# Mutations in a minibinder against ribosomal protein L7ae

The starting design was a 70-residue minibinder that lay with two helices against its target, the 50S ribosomal protein L7ae from Bacillota.

Target sequence: MNLDLLKRSNKSVGTKQAIKAVQKGLAVQVLIAEDAESHIVTPLYELCAEKNVEVIKVDSMAALGKACGIDVGTASVAILK

Starting design: NEDEIEEKIVILIVNIVSEIVENKKKLTKLEKKLIKKIKSAAFYFLEYEDDDDEYLNSAIYYFIQFLKQQ

Computed backbone of the complex, before any changes:
Amino acid sequence: MNLDLLKRSNKSVGTKQAIKAVQKGLAVQVLIAEDAESHIVTPLYELCAEKNVEVIKVDSMAALGKACGIDVGTASVAILK
Amino acid sequence: NEDEIEEKIVILIVNIVSEIVENKKKLTKLEKKLIKKIKSAAFYFLEYEDDDDEYLNSAIYYFIQFLKQQ
């Protein structure tokens, strides 16, 4: 898993913004942390399945946050077109 | 876009705090408490579908309190 590319990618950080990006058809793929609470990420999983957006699982919220260049964990990131 | 701007502000706050912390030998108990509050507010702002500005305002408030300790 090559998270270095994520820092330079056009992206939305956080589940709130990831949901909006998928709803608008702007997301190429979505990264979701495996240690995120289900009630946070289940709506995003369901939306990605509905919209046929690829989901990639990442080991932890800490790893995903770090890959995005922030020192706080995040549950989800959308990679934007 | 206001949502994208708010996201960037929260990320900037966290990154500024991290840079300040990297330059310190030790953190006081108050500093540790404020950092935890800033990061908690940032997490909730990014992760929850909520129209309330509570988390953004909290992150800014605790950030200002943290800066006053410097």

The binder's first helix met target V13, K20 and the G69–V72 loop. Its second helix and the following loop reached target G14–K16, H39, I40, M61, D71, T74 and A75. All structures and binding effects described here came from computation, not measurement. Each step mutated the reference, meaning the best design so far, which at first was the starting design.

## Step 1: E47→Q

Binder E47, in the second helix, packed against target G14, T74 and A75, and hydrogen-bonded to the T15 and A75 backbones and the T15 and T74 side chains. Of the reference and the E47→Q variant, the better predicted binder was the reference. Glutamine kept most of these bonds but lost the one to T74. A neutral amide probably suited this cluster of donors less well than a carboxylate.

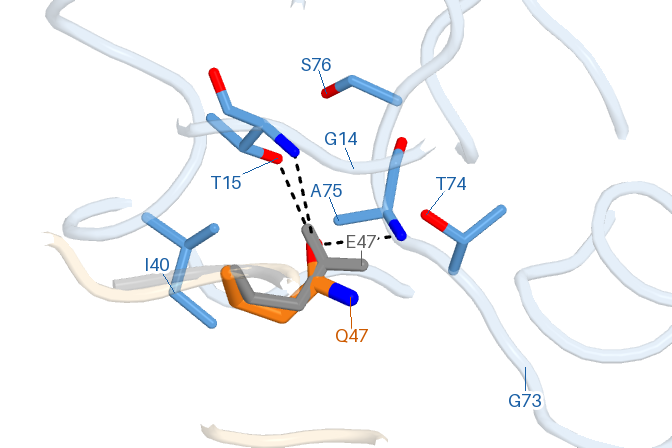
E47→Q beside target T15, T74 and A75, with the old side chain in gray, the new one in orange and target residues in blue. Dashes in these pictures mark polar contacts in a single prediction; only those that persist from model to model count as bonds in the text.

## Step 2: V14→M

Binder V14, in the first helix, rested on target D71 and V72. For the V14→M variant, predicted affinity declined. Methionine lay against target I70 and V72, while binder N15 and S18 lost their hydrogen bonds to that loop. The longer chain may have disturbed a close fit.

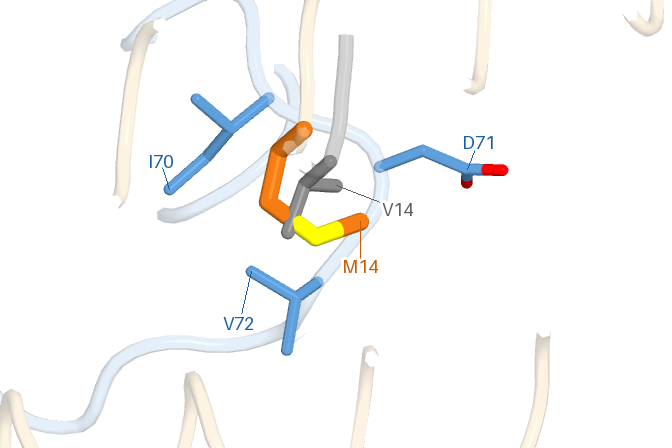
V14→M with target I70, D71 and V72.

## Step 3: N15→V

Binder N15, in the first helix, hydrogen-bonded to the backbone of target G69. The N15→V variant was expected to bind about as avidly as the reference, which was retained. Valine only grazed target G69 and I70, suggesting that the lost bond contributed little.

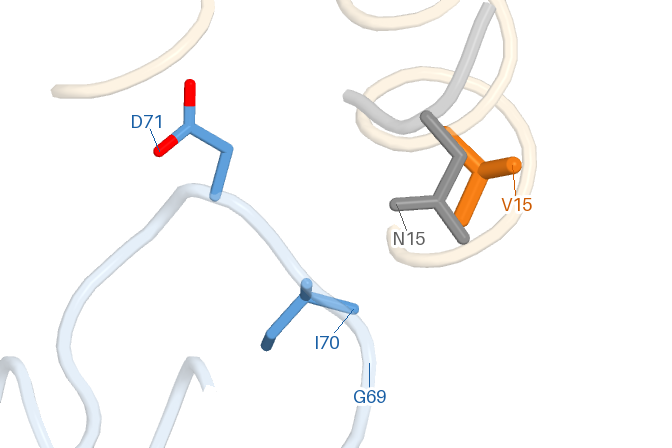
N15→V with target G69, I70 and D71.

## Step 4: E49→Y

Binder loop residue E49 made only glancing contact with target K16 and K20. Neither the E49→Y variant nor the reference emerged as the better predicted binder, so glutamate stayed. Tyrosine packed against both lysines, perhaps merely trading electrostatic attraction for surface contact.

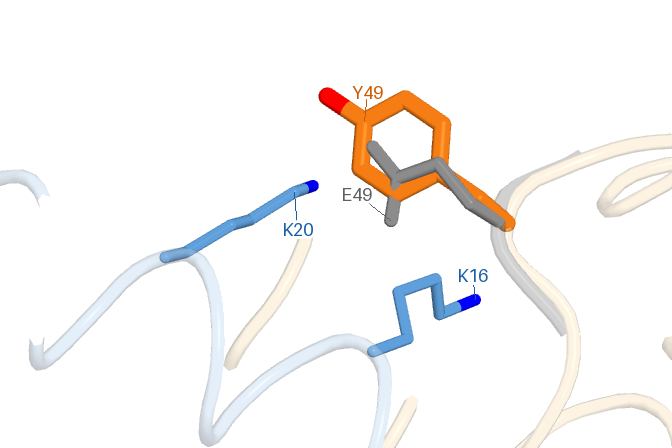
E49→Y with target K16 and K20.

## Step 5: L46→Q

Binder L46, in the second helix, made backbone-to-backbone hydrogen bonds with target T15 and K16. With L46→Q, computed affinity fell. Those bonds survived, although binder N15 lost its bond to target G69. A polar side chain was probably unwelcome so near target V13, I70 and V72.

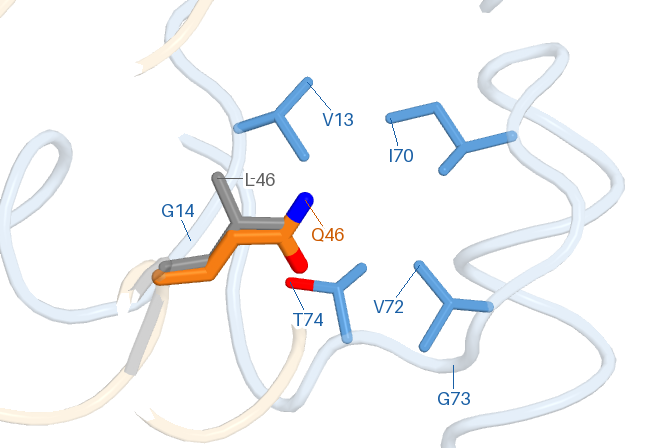
L46→Q with target V13, I70 and V72.

## Step 6: L46→I

The same backbone-bonding leucine was next replaced by its isomer. The L46→I variant was predicted to bind less avidly than the reference. Isoleucine packed against target V13 and G14 but lost the backbone bonds, and binder E7 and I11 gave up contacts with V13. Branching next to the backbone may have prevented a close approach.

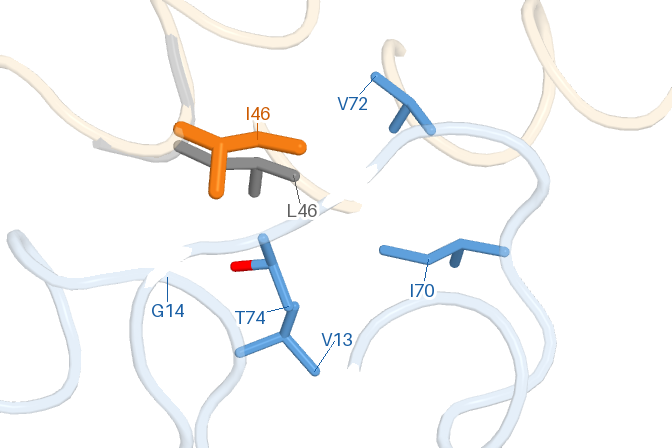
L46→I with target V13 and G14.

## Step 7: V14→N

Asparagine replaced the binder valine that sat on target D71 and V72. Of the two designs, the reference was by far the better predicted binder. Asparagine scarcely reached V72. Together with step 2, this suggested a need for a compact, nonpolar side chain.

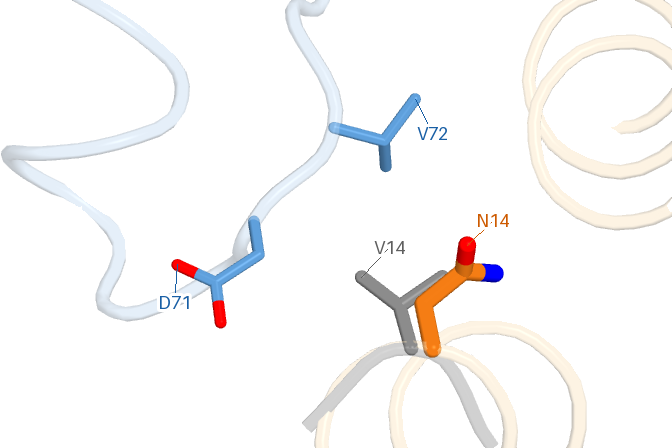
V14→N with target D71 and V72.

## Step 8: N15→T

Threonine replaced binder N15, the hydrogen-bond partner of the target G69 backbone. Predicted affinity held about steady, and the reference was unchanged. Like valine, threonine only brushed target G69 and I70, again implying that the bond was dispensable.

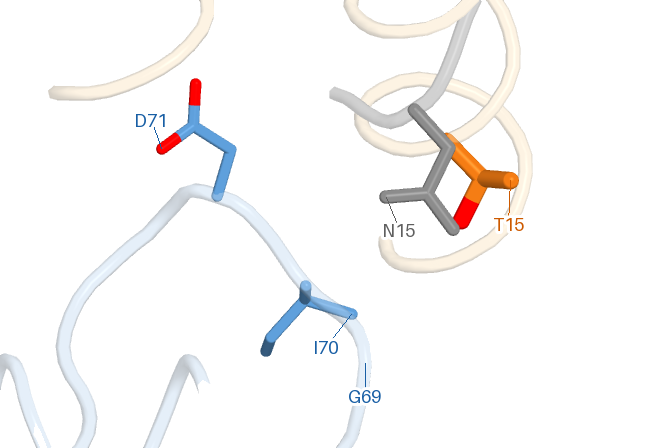
N15→T with target G69, I70 and D71.

## Step 9: E47→N

Binder E47, bonded to target T15, T74 and A75, was replaced by a shorter, neutral residue. The E47→N variant was expected to bind far less avidly than the reference. Asparagine bonded to the target G73 and A75 backbones but no longer to T15, and binder N15, S18 and F45 also lost hydrogen bonds. Both length and charge appeared to matter.

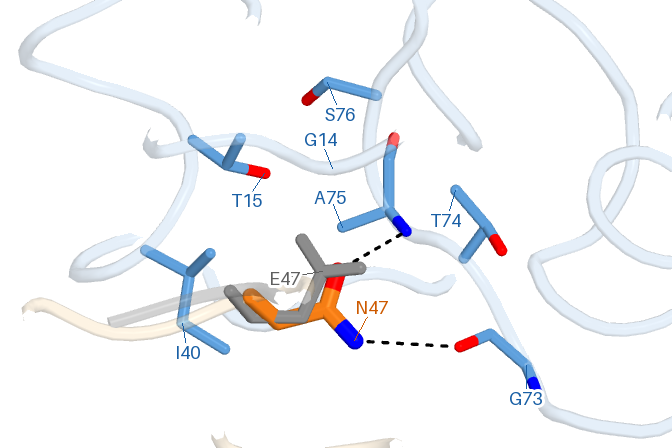
E47→N with target T15, G73, T74 and A75.

## Step 10: Y48→R

Binder Y48, in the loop after the second helix, hydrogen-bonded to target H39 and packed against I40. Between the reference and the Y48→R variant, the prediction favored the reference. Arginine lost both contacts and only skimmed target K16. Its charge may have been a poor match for the nonpolar I40 surface.

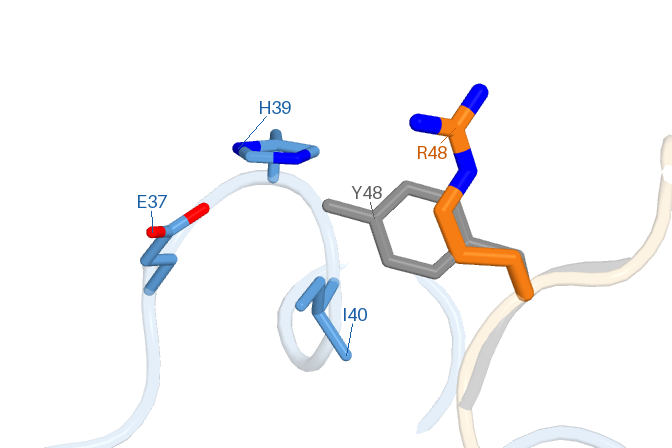
Y48→R with target E37, H39 and I40.

## Step 11: I11→N

Binder I11, in the first helix, packed against target V13 and I70. For the I11→N variant, modelled affinity dropped sharply. Asparagine touched only I70, probably leaving a hydrophobic patch poorly covered and placing a polar group against it.

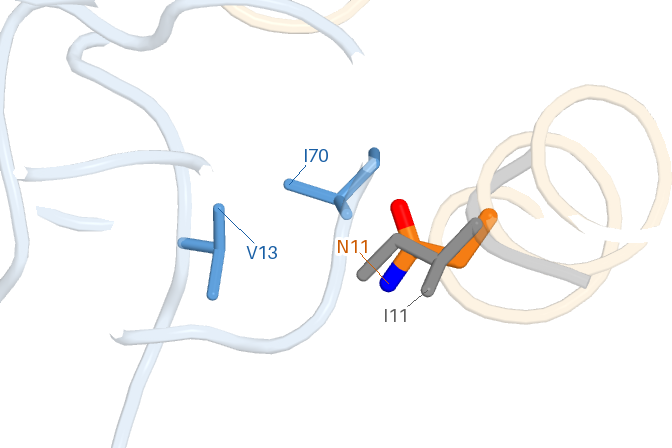
I11→N with target V13 and I70.

## Step 12: Y48→W

Tryptophan replaced the binder tyrosine that contacted target H39 and I40. The variant was predicted to bind less avidly than the reference. The new ring packed against both residues without the hydrogen bond, and binder N15 lost its bond to target G69. Tryptophan may have been too bulky to sit well here.

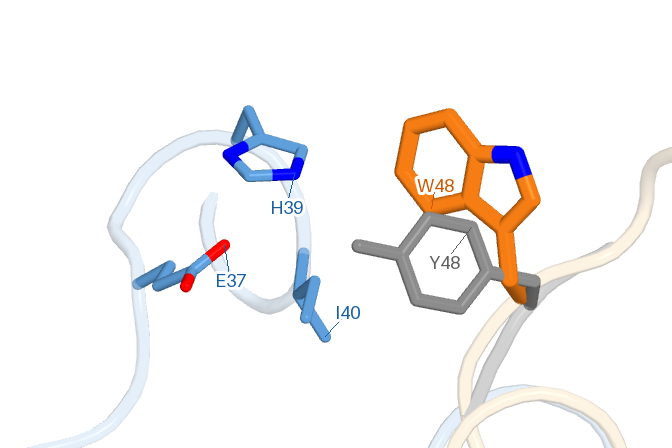
Y48→W with target E37, H39 and I40.

## Step 13: D53→G

Binder D53 lay in a loop and had no persistent target contact. Of the reference and the D53→G variant, the better predicted binder was the variant, which became the new reference.

Glycine made no lasting contact either. Elsewhere, binder F43 gained packing against target G73, and binder L46 against V13. Binder E7 and E47 stopped packing against target V13 and G14, respectively, and binder N15 lost its bond to G69. These shifts did not clearly explain the gain, which may have come from greater loop freedom or reduced repulsion in an acidic stretch of the binder.

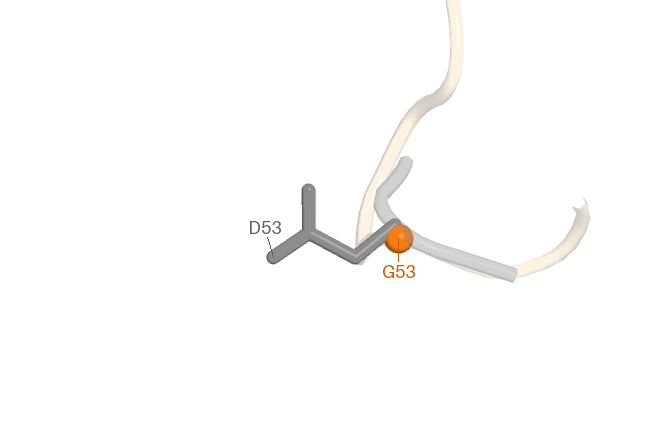
D53→G, with no target residue close enough to be drawn.

## Step 14: E47→Q

In the new reference, binder E47 still bonded to target T15, T74 and A75 and packed against the last two. With E47→Q, predicted affinity declined. Glutamine kept the same hydrogen-bond partners while its packing moved to target I40. This suggested that the charge or exact fit of glutamate mattered beyond simply forming the bonds.

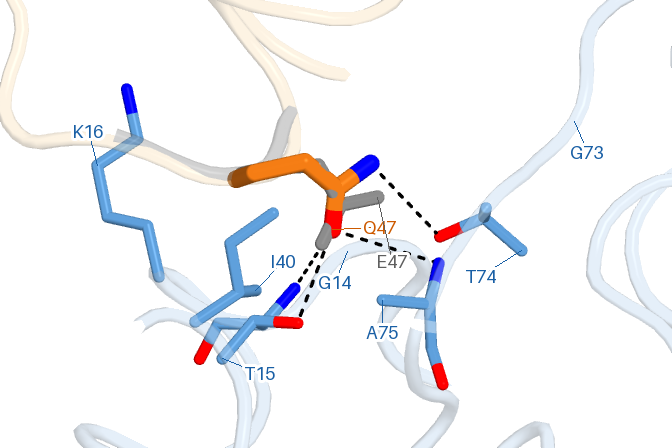
E47→Q with target T15, I40, T74 and A75.

## Step 15: Y48→L

Binder Y48 now packed against target H39 as well as I40, and still hydrogen-bonded to H39. The Y48→L variant was expected to bind about as avidly as the reference, so tyrosine stayed. Leucine made only faint contact with target K16 and I40, while binder E47 picked up packing against I40. The H39 bond thus seemed inessential, and the contacts did not fully explain why leucine was tolerated when tryptophan was not.

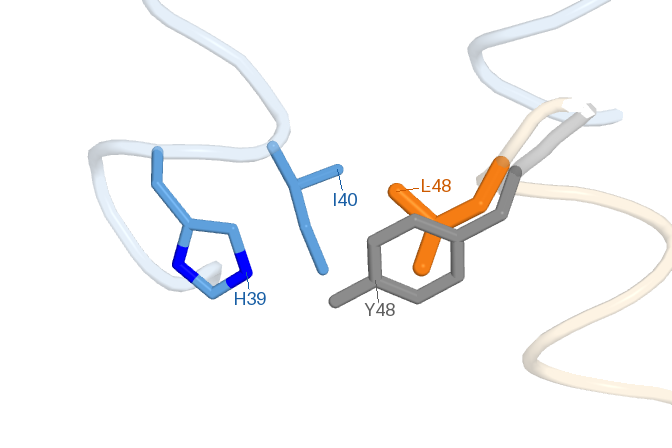
Y48→L with target H39 and I40.

## Step 16: E7→N

Binder E7, in the first helix, hydrogen-bonded to the backbone of target V13. Of the two designs, the E7→N variant was the better predicted binder, and it became the reference, carrying D53→G with it. Asparagine kept the bond and added packing against target Q17. A shorter, neutral side chain may have fitted more snugly, at a lower cost of shedding water.

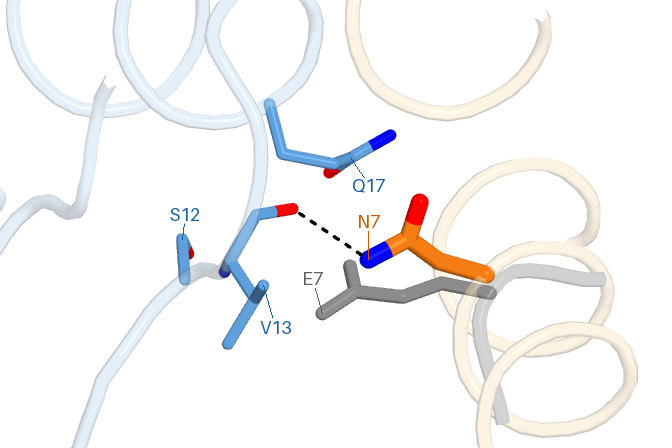
E7→N with target S12, V13 and Q17.

## Step 17: E47→Q

Glutamine was tested in the updated reference, where binder E47 retained its bonds to target T15, T74 and A75. Computed affinity decreased. Glutamine lost both the bond and the packing with T74 and leaned on target I40, consistent with a preference for the carboxylate.

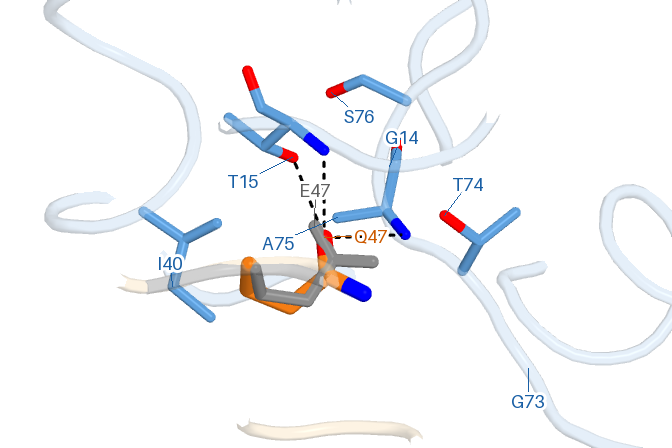
E47→Q with target T15, I40, T74 and A75.

## Step 18: E47→R

This mutation reversed the charge of the binder residue held by target T15, T74 and A75. The E47→R variant was predicted to bind far less avidly than the reference. Arginine formed a salt bridge with target E37 and packed against M61, but abandoned all the original bonds. Binder K39 and F45 also lost hydrogen bonds, to target D71 and K16. The new salt bridge apparently could not replace that network.

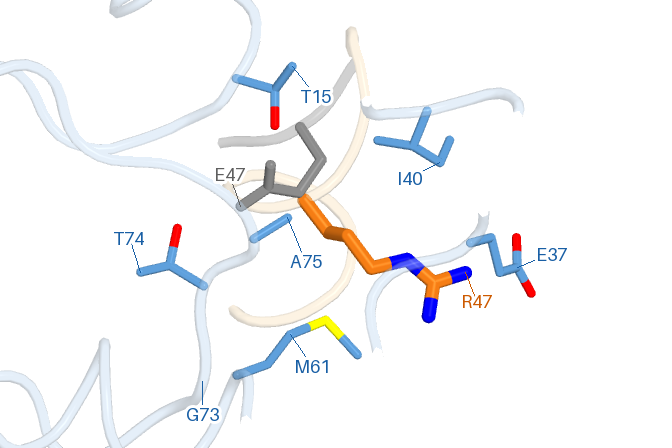
E47→R with target T15, E37, M61, T74 and A75.

## Step 19: L46→M

Binder L46 now packed against target V13 alongside its backbone bonds to T15 and K16. Neither the L46→M variant nor the reference was clearly the better predicted binder, so leucine stayed. Methionine kept the backbone bonds but lost the V13 packing, and binder D3 gained a salt bridge with target K16. Like leucine, methionine is nonpolar and unbranched next to the backbone, which may explain why it was tolerated.

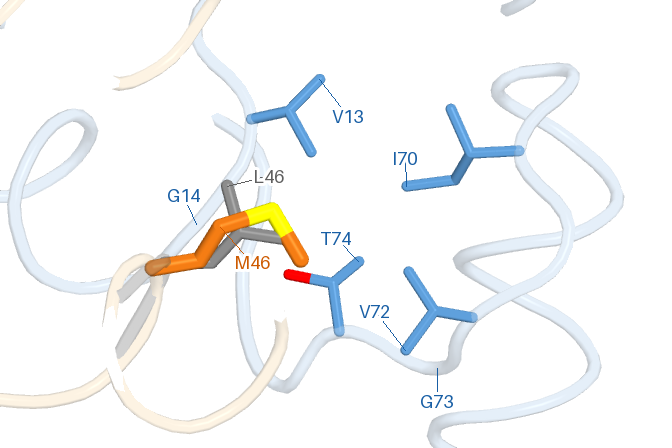
L46→M with target V13, I70 and V72.

## The final design and what the target prefers

The best design overall combined D53→G and E7→N. It was predicted to bind far better than the starting design, and its interface was modelled with confidence.

Final design: NEDEIENKIVILIVNIVSEIVENKKKLTKLEKKLIKKIKSAAFYFLEYEDDDGEYLNSAIYYFIQFLKQQ

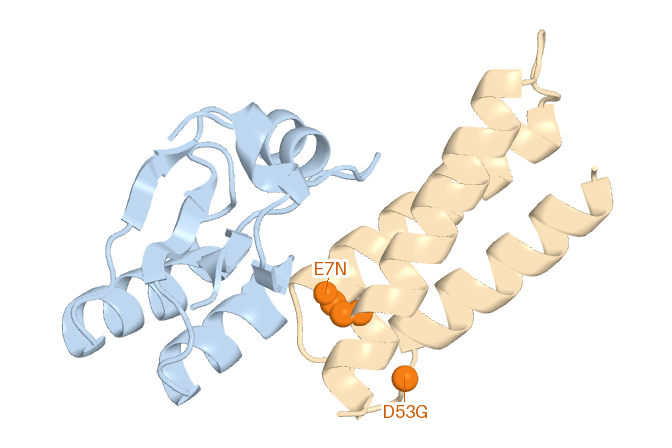
The whole final complex, with the target in pale blue, the binder in pale orange and side chains that differ from the start as orange spheres.

The predictions favored an interface anchored by glutamate at binder position 47, hydrogen-bonded to target T15, T74 and A75. They also favored isoleucine at 11 against target V13 and I70, compact valine at 14 against D71 and V72, and leucine or methionine at 46, with its backbone bonded to target T15 and K16. Asparagine was preferred to glutamate at binder position 7, and glycine to aspartate at 53. Tyrosine or leucine served at 48, while positions 15 and 49 tolerated the mutations tried.

The final model also held salt bridges from binder D3 and K39 to target K20 and D71, a hydrogen bond from binder S18 to D71, a backbone bond from binder F45 to K16, and packing of binder F43 against M61 and G73. None of these binder positions was tested by mutation.

On these predictions, a binder should avoid neutralizing or reversing the charge at 47, placing polar residues at 11, 14 or 46, lengthening the side chain at 14, branching next to the backbone at 46, and using arginine or tryptophan at 48.